The starting design is a 113-residue nanobody set against arsenate reductase from Bacteroidota. All structures and outcomes here come from computational prediction and assessment of the interface, not from measurement.

Target sequence: MILYGIPNCNTIKKTINWLQDHKIPFRFHNYKKEGIPLAKLKEWNKEAGWPAFFNKSSSTWKLQKKDITALTAARALAIMKENPSIIKRPILEYKGKLIVGYDEALFNKIFLTTKKETK

Starting binder sequence: DVQLQASGGGSVQAGGSLRLSCVASQNVETFKMLGWYRQVPGSQRERVALIGYDGPSYAGSVEGRFTISRDNAKNSIYLQMNNLKPEDSAVYYCRAFKNIIYWGQGTQVTVSS

Computed backbone of the complex, before any changes:
């Protein structure tokens, strides 16, 4: 499993602590150190759509003073490649699935449940 | 816990119209992306239409014929399908994205020549 984010983000620290407490192995992908390949952003866009992982509330985005509704997918991906702080965090890739954001109840369901559902 | 209930499928002759509906168990405004996918047996699910804060987007094969819409008051999304063709026959799934992808149960659309 791969965890994407920025190391000094409180939400990333909370995510790492949760994964370590439950002994879930992961590799941390640090956006600031490693950047993000455009191919990865294209893959995420195909699976979820770029608005799902574009942080329109980030200060980096707000400073550009551009209209987000006017962005093409290609332009949005290029902006995030050049400015990875605009990408939402955490992002987890687990068994070929994309998970965006910290949600402890969802993590319990995804990572800790091996029981068959009786519903 | 997100549940999606799709309906409105059926049989129609080519050139006809259908309207698919999908009701969410949560307020549809809480999702970052919503949409419709379709699947023919033996193939992967393919995107038909998505709607997010950037507006709707469509697969090229349905553009101009299909319209996705959202009704926040009814916690629903819709797919208006006009000028249907036999190649539009598939199981149609509604999909929502918040943190992960949630899928509804499929509704069958059959278009006869």
């Amino acid at each position: 499993m791969i965890l994407y984010g920025i190391p000094n983000c409180n939400t990333i620290k909370k995510t790492i602590n949760w994964l370590q407490d439950h002994k879930i192995p992961f590799r941390f992908h640090n956006y600031k150190k490693e950047g993000i390949p455009l191919a990865k952003l294209k893959e995420w866009n195909k699976e979820a759509g770029w608005p799902a992982f574009f942080n329109k509330s980030s200060s980096t985005w707000k400073l550009q003073k551009k209209d987000i509704t006017a962005l093409t997918a290609a332009r949005a991906l290029a902006i995030m490649k050049e400015n990875p702080s605009i990408i939402k965090r955490p992002i987890l890739e687990y068994k070929g699935k994309l998970i965006v954001g910290y949600d402890e109840a969802l993590f319990n369901k995804i990572f800790l449940t091996t029981k068959k559902e009786t519903k | 816990d997100v549940q999606l209930q799709a309906s409105g499928g059926g049989s129609v002759q080519a050139g006809g119209s259908l309207r698919l509906s999908c009701v969410a168990s949560q307020n549809v405004e809480t999702f970052k992306m919503l949409g419709w996918y379709r699947q023919v047996p033996g193939s992967q699910r393919e995107r038909v239409a998505l709607i997010g804060y950037d507006g709707p987007s469509y697969a090229g094969s349905v553009e101009g014929r299909f319209t996705i819409s959202r009704d926040n008051a009814k916690n629903s999304i819709y797919l208006q399908m006009n000028n249907l063709k036999p190649e539009d026959s598939a199981v149609y799934y509604c999909r929502a994205f918040k943190n992960i992808i949630y899928w509804g149960q499929g509704t069958q659309v059959t278009v006869s020549s």

Numbering is sequential along each chain, not by an antibody scheme. In the binder's CDR1, K32 lies against the target's A52 and like-charged K88, and M33 rests on target P51. In CDR2, Y53 and D54 meet target W50 and P51, with Y53 also reaching K56 and I68.

In CDR3, R95 hydrogen-bonds to the backbone of target E47, a residue that binder I101 also touches. Binder F97 covers target A48, A52 and V100. Binder N99 hydrogen-bonds to the backbone of target V100 and touches L106, while binder I100 sits against target I99, L106 and I110. This design is the first running best.

## Variant 1: M33I/Y53Q

Is predicted binding preserved, improved, or reduced following M33I/Y53Q?

Result: Reduced. The methionine rests on target P51, and the tyrosine spans target W50, P51, K56 and I68. Their replacements cannot be placed reliably. Losing the broad aromatic ring may matter, but the mutations' effects cannot be separated.

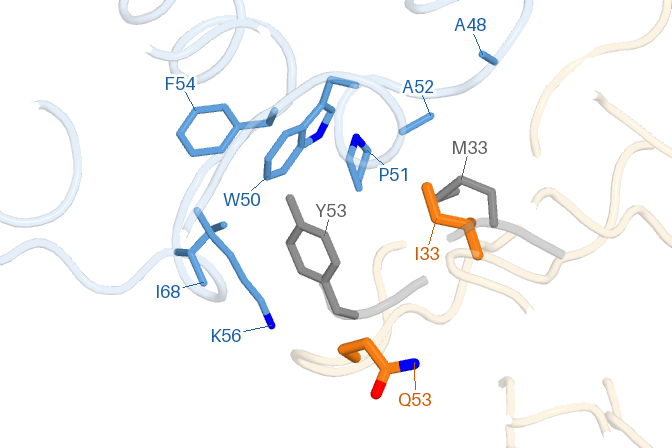
M33I/Y53Q near target W50, P51, K56 and I68, with old side chains gray, new ones orange and target residues blue. Only one of the repeated predictions is pictured each time, with dashes for its possible hydrogen bonds; a bond that most other predictions lack is treated as absent in the text.

## Variant 2: F97Y

What is the expected affinity change for F97Y?

Result: A decrease. Phenylalanine covers the nonpolar target residues A48, A52 and V100, whereas the tyrosine's pose is uncertain. Its added hydroxyl may be costly to bury there without a hydrogen-bond partner.

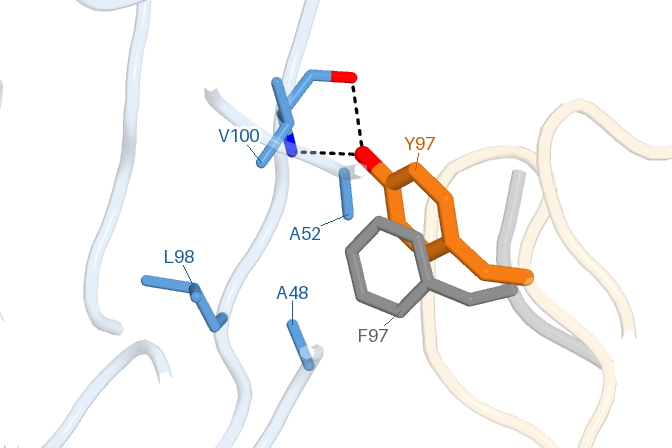
F97Y beside target A48, A52, L98 and V100.

## Variant 3: K32D/F97L

Does K32D/F97L push predicted affinity up or down?

Result: Down. Aspartate might seem a better neighbour than lysine for target K88, and leucine keeps a nonpolar group for target A48, A52 and V100. Yet no dependable pose emerges, and either mutation could be responsible.

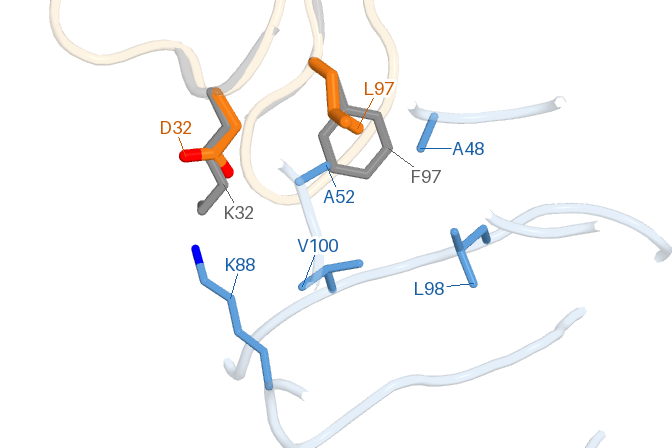
K32D/F97L laid onto the earlier design's pose, near target A48, A52, K88 and V100.

## Variant 4: D54L

How would you summarise the predicted binding consequence of D54L?

Result: Essentially unaltered binding. Leucine keeps the aspartate's contacts with target W50 and P51 and adds I68 and T69. However, binder K32 no longer rests on target A52 and K88, and binder Y53 leaves target W50, perhaps cancelling the gain. The starting design remains the running best.

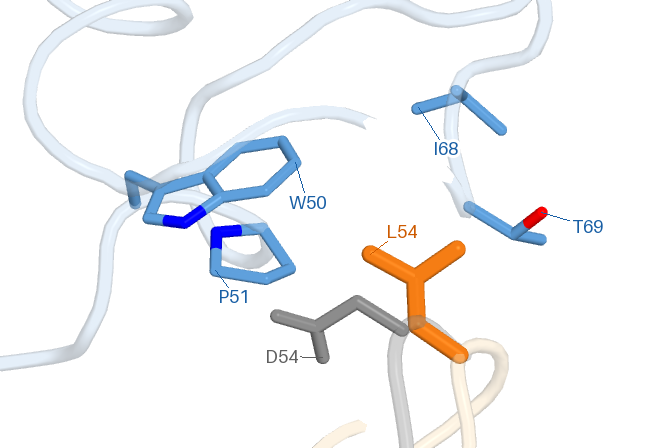
D54L beside target W50, P51, I68 and T69.

## Variant 5: D54L/F97M

Is modelled binding preserved, improved, or reduced following D54L/F97M?

Result: Improved. Leucine again extends to target I68 and T69. Methionine keeps target A52 and V100 but gives up A48, which binder I101 now touches. Since D54L alone changes little, F97M appears to make the difference, at least in its company, perhaps because a flexible chain fits better than a rigid ring. Both mutations enter the running best.

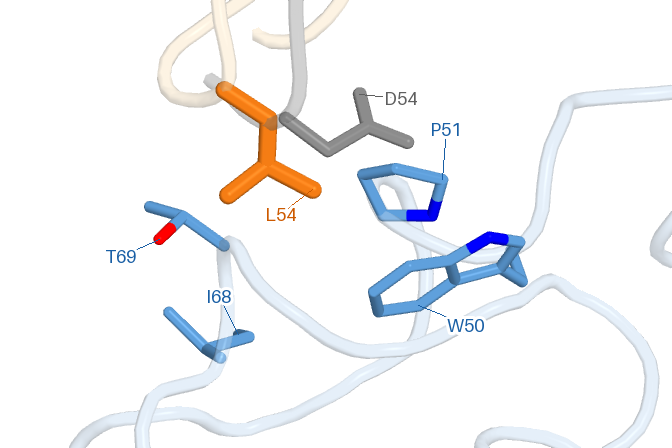
D54L with target W50, P51, I68 and T69.

## Variant 6: Y53A/N99F

What affinity change is expected for Y53A/N99F?

Result: A decrease. In the running best, Y53 hydrogen-bonds to the backbone of target P51 and touches K56 and I68, while binder N99 bonds to the backbone of target V100. Neither new side chain can hydrogen-bond, and their placement is unclear. Either loss could explain the outcome.

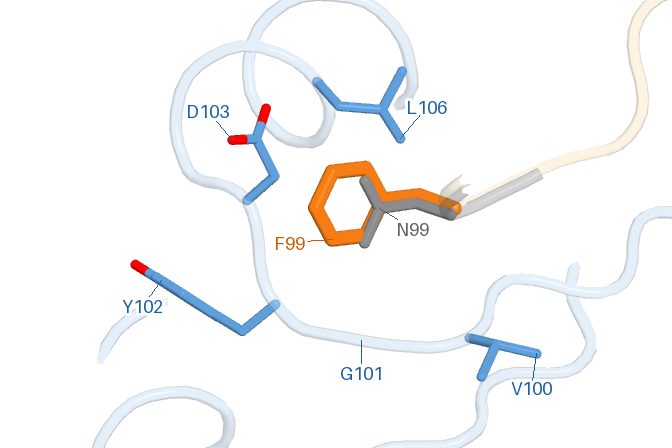
N99F near target V100, G101 and L106.

## Variant 7: Y102W

Would you expect the binder mutation Y102W to push affinity up or down?

Result: Neither direction, it seems. Tyrosine only grazes target L106, and tryptophan makes no lasting contact, suggesting a peripheral position. Binder Y37 gains a hydrogen bond to the backbone of target E47 without evident benefit. The mutation is not kept.

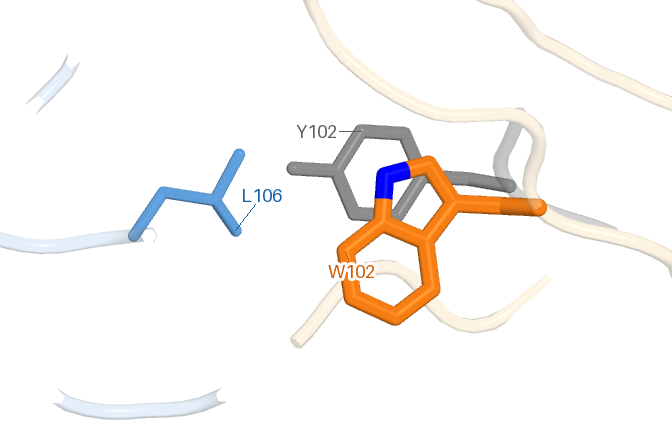
Binder Y102W with target L106.

## Variant 8: I100F

In brief, what does I100F do to predicted binding?

Result: Reduced binding. Isoleucine nestles among target I99, L106 and I110, where a strand meets a helix. Phenylalanine is also hydrophobic but finds no clear placement, suggesting that its ring is a poor size or shape for this patch.

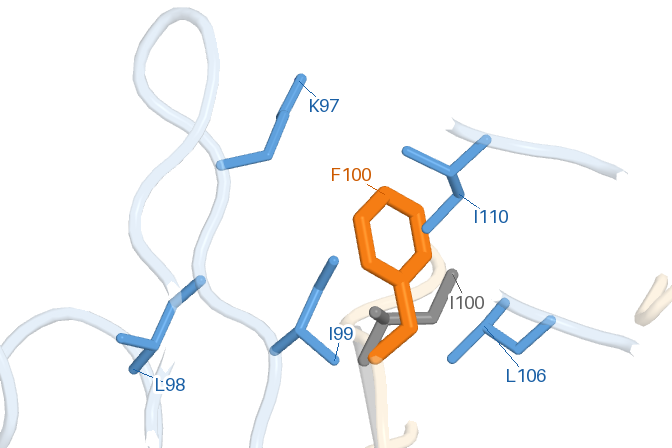
I100F near target I99, L106 and I110.

## Variant 9: I101Y

Is computed binding preserved, improved, or reduced following I101Y?

Result: Greatly reduced. Isoleucine lies against the helical target residues E47 and A48. With tyrosine the pose becomes uncertain, possibly because there is too little room for a ring beside the helix.

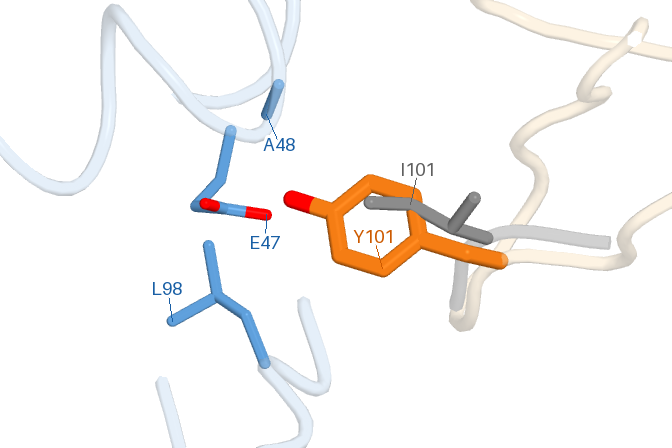
I101Y near target E47, A48 and L98.

## Variant 10: K32Y

What is the expected affinity change for K32Y?

Result: None to speak of. Tyrosine replaces the like-charge encounter with target K88 by a hydrogen bond and touches target A52. Meanwhile target A48 gains contact with binder M97 but loses its links to binder R95 and I101. These changes may offset each other, and the running best keeps K32.

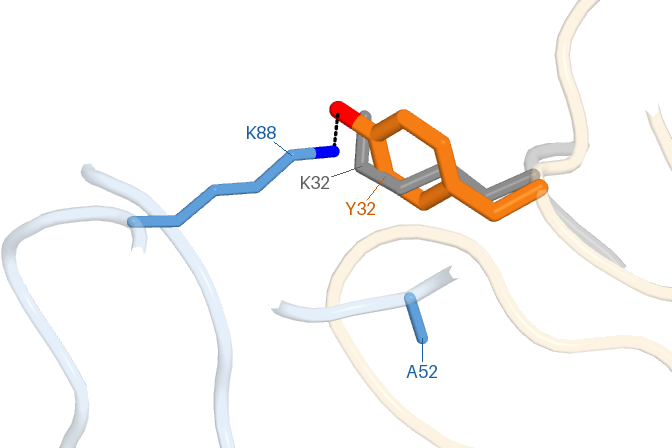
K32Y beside target A52 and K88.

## Variant 11: I100W

In your view, does I100W move predicted affinity up or down?

Result: Down. The isoleucine's fit against target I99, L106 and I110 gives way to an unreliable pose. Together with I100F, this suggests that the patch suits a compact aliphatic group better than an aromatic one.

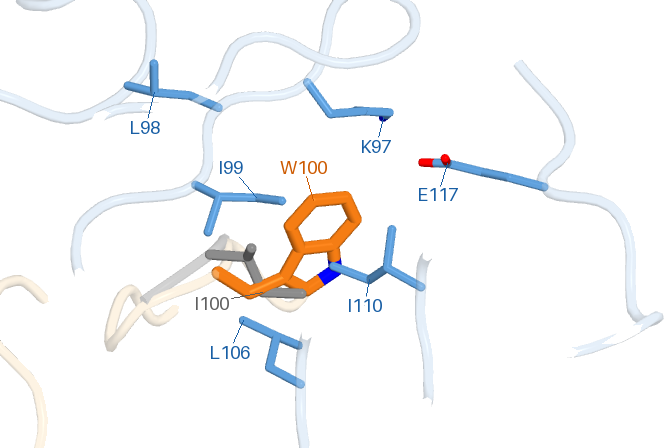
I100W near target I99, L106, I110 and E117.

## Variant 12: I101K

How would you sum up the modelled effect of I101K?

Result: Reduced binding. Lysine could in principle pair with target E47, but the model offers no trustworthy pose to support a salt bridge. A long, charged chain may be a poor substitute for isoleucine's nonpolar contact with target E47 and A48.

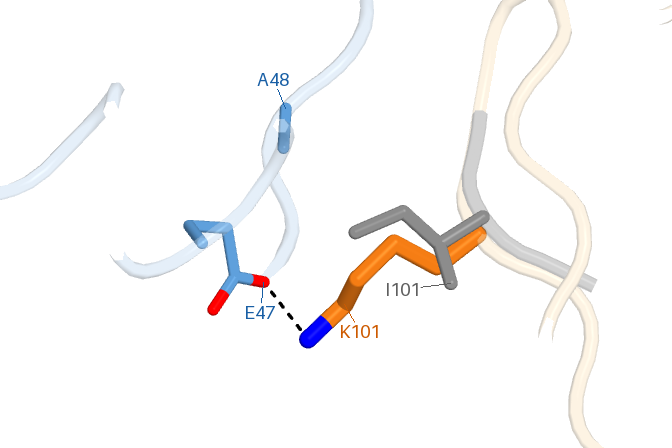
I101K beside target E47 and A48.

## Variant 13: K98I/N99Q

Is predicted binding preserved, improved, or reduced following K98I/N99Q?

Result: Sharply reduced. Binder K98 only brushes target V100, whereas N99 hydrogen-bonds to that residue's backbone through both main chain and side chain. Glutamine's extra length might upset this geometry, but the pose is unresolved and K98I could also contribute.

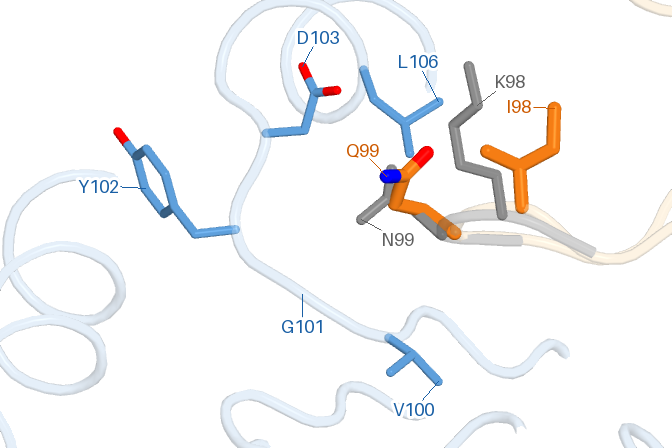
K98I/N99Q near target V100, G101 and L106.

## Variant 14: R95Y

What affinity change is expected for R95Y?

Result: An increase. In the running best, arginine hydrogen-bonds to the backbone of target A48, while tyrosine engages the backbone at both E47 and A48. Its rigid ring may present the hydroxyl well, apparently outweighing lost contacts between binder M97 and target A52 and between binder I101 and target A48. R95Y joins the running best.

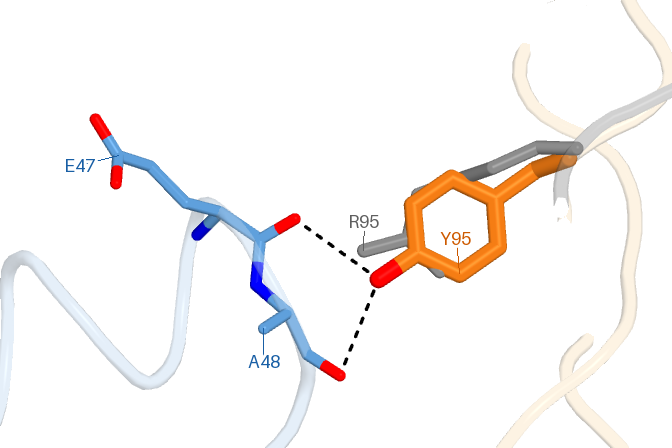
R95Y beside target E47 and A48.

## Variant 15: M97V

Does M97V push computed affinity up or down?

Result: Down, by a large margin. Methionine now rests on target V100, and valine cannot be positioned with confidence. The short, branched side chain probably lacks the reach this site needs.

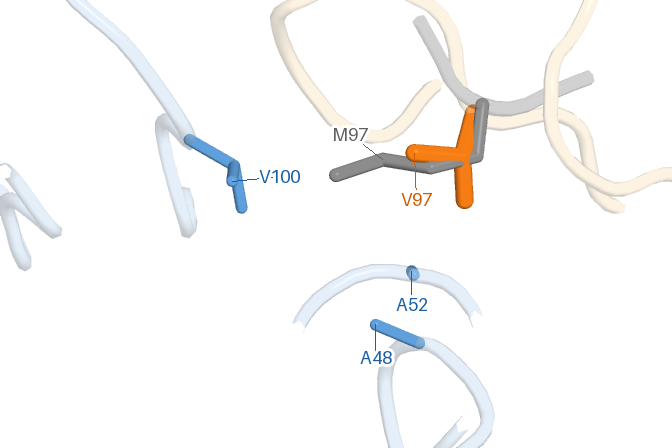
M97V near target A48, A52 and V100.

## Variant 16: Y95E/K98R

What, in short, is the predicted consequence of Y95E/K98R?

Result: Much reduced binding. The tyrosine that bonds to the backbone of target E47 and A48 is gone, and no reliable pose remains. Glutamate cannot donate a hydrogen bond as the hydroxyl does and may be repelled by target E47. Binder K98 hardly meets the target, though a role for K98R is not excluded.

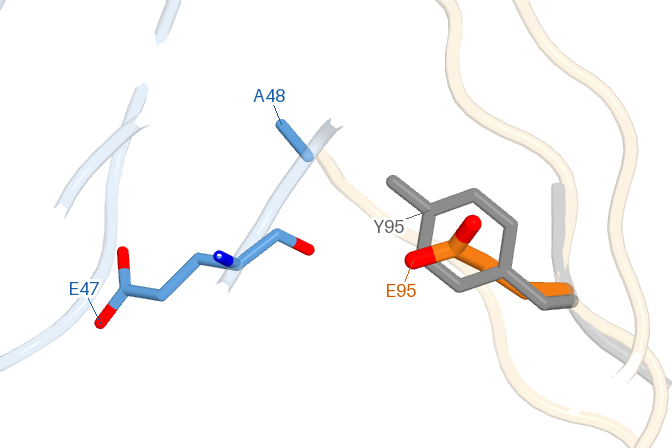
Y95E laid onto the earlier design's pose, beside target E47 and A48.

## Variant 17: K32L

Is modelled binding preserved, improved, or reduced following K32L?

Result: Preserved. Leucine removes the positive charge near target K88 but only skims that residue and A52, while binder M33 loses touch with target A52. As with K32Y, relieving the apparent repulsion brings no net gain, so K32 stays.

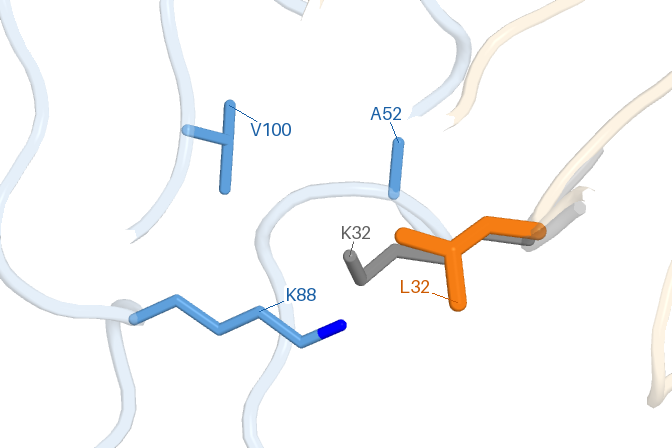
K32L near target A52, K88 and V100.

## Variant 18: I101V

What is the expected affinity change for I101V?

Result: A large increase. Isoleucine touches target E47, whereas the smaller valine sits on A48 and the whole pose shifts. Binder R47 gains a hydrogen bond to the backbone of target T69, binder L50 meets target P51, and binder K32 is no longer close to target K88. Binder Y37 and Q44 lose hydrogen bonds to target K46, though Q44 now leans against it. Trimming the side chain may let the nanobody settle more favorably. I101V is kept.

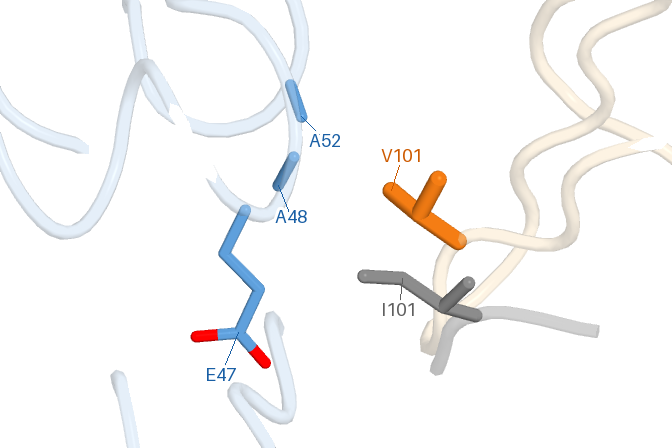
I101V beside target E47, A48 and A52.

## The final design

The overall best is D54L/R95Y/F97M/I101V, with a confidently modelled interface and far better predicted binding than the start.

Final binder sequence: DVQLQASGGGSVQAGGSLRLSCVASQNVETFKMLGWYRQVPGSQRERVALIGYLGPSYAGSVEGRFTISRDNAKNSIYLQMNNLKPEDSAVYYCYAMKNIVYWGQGTQVTVSS

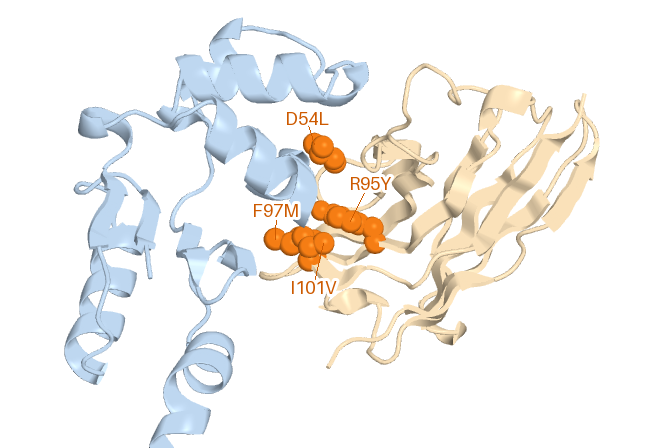
The whole final complex, target pale blue and binder pale orange, with side chains that differ from the start as orange spheres.

## What this target wants

The predictions favor a CDR3 that combines hydrogen bonds to the target's backbone with closely sized nonpolar side chains. Binder Y95 bonds to target A48, and binder N99 to target V100. Position 97 does best with flexible methionine over target A52 and V100, position 100 with isoleucine against target I99 and L106, and position 101 with small valine on target A48.

Around this core, binder M33, L50 and L54 offer nonpolar surface to target P51, and binder Y53 bonds to the backbone of target F54 and K56. Framework residues R47 and W103 bond to the backbone of target T69 and E47, respectively. The individual value of these contacts is not established.

The predictions disfavor aromatic rings at binder position 100, tyrosine or lysine at 101, and tyrosine or valine at 97. Replacing binder Y53, Y95 or N99 also fares poorly, although only paired mutations show this. The substitutions tried alone at binder positions 32, 54 and 102 make little difference.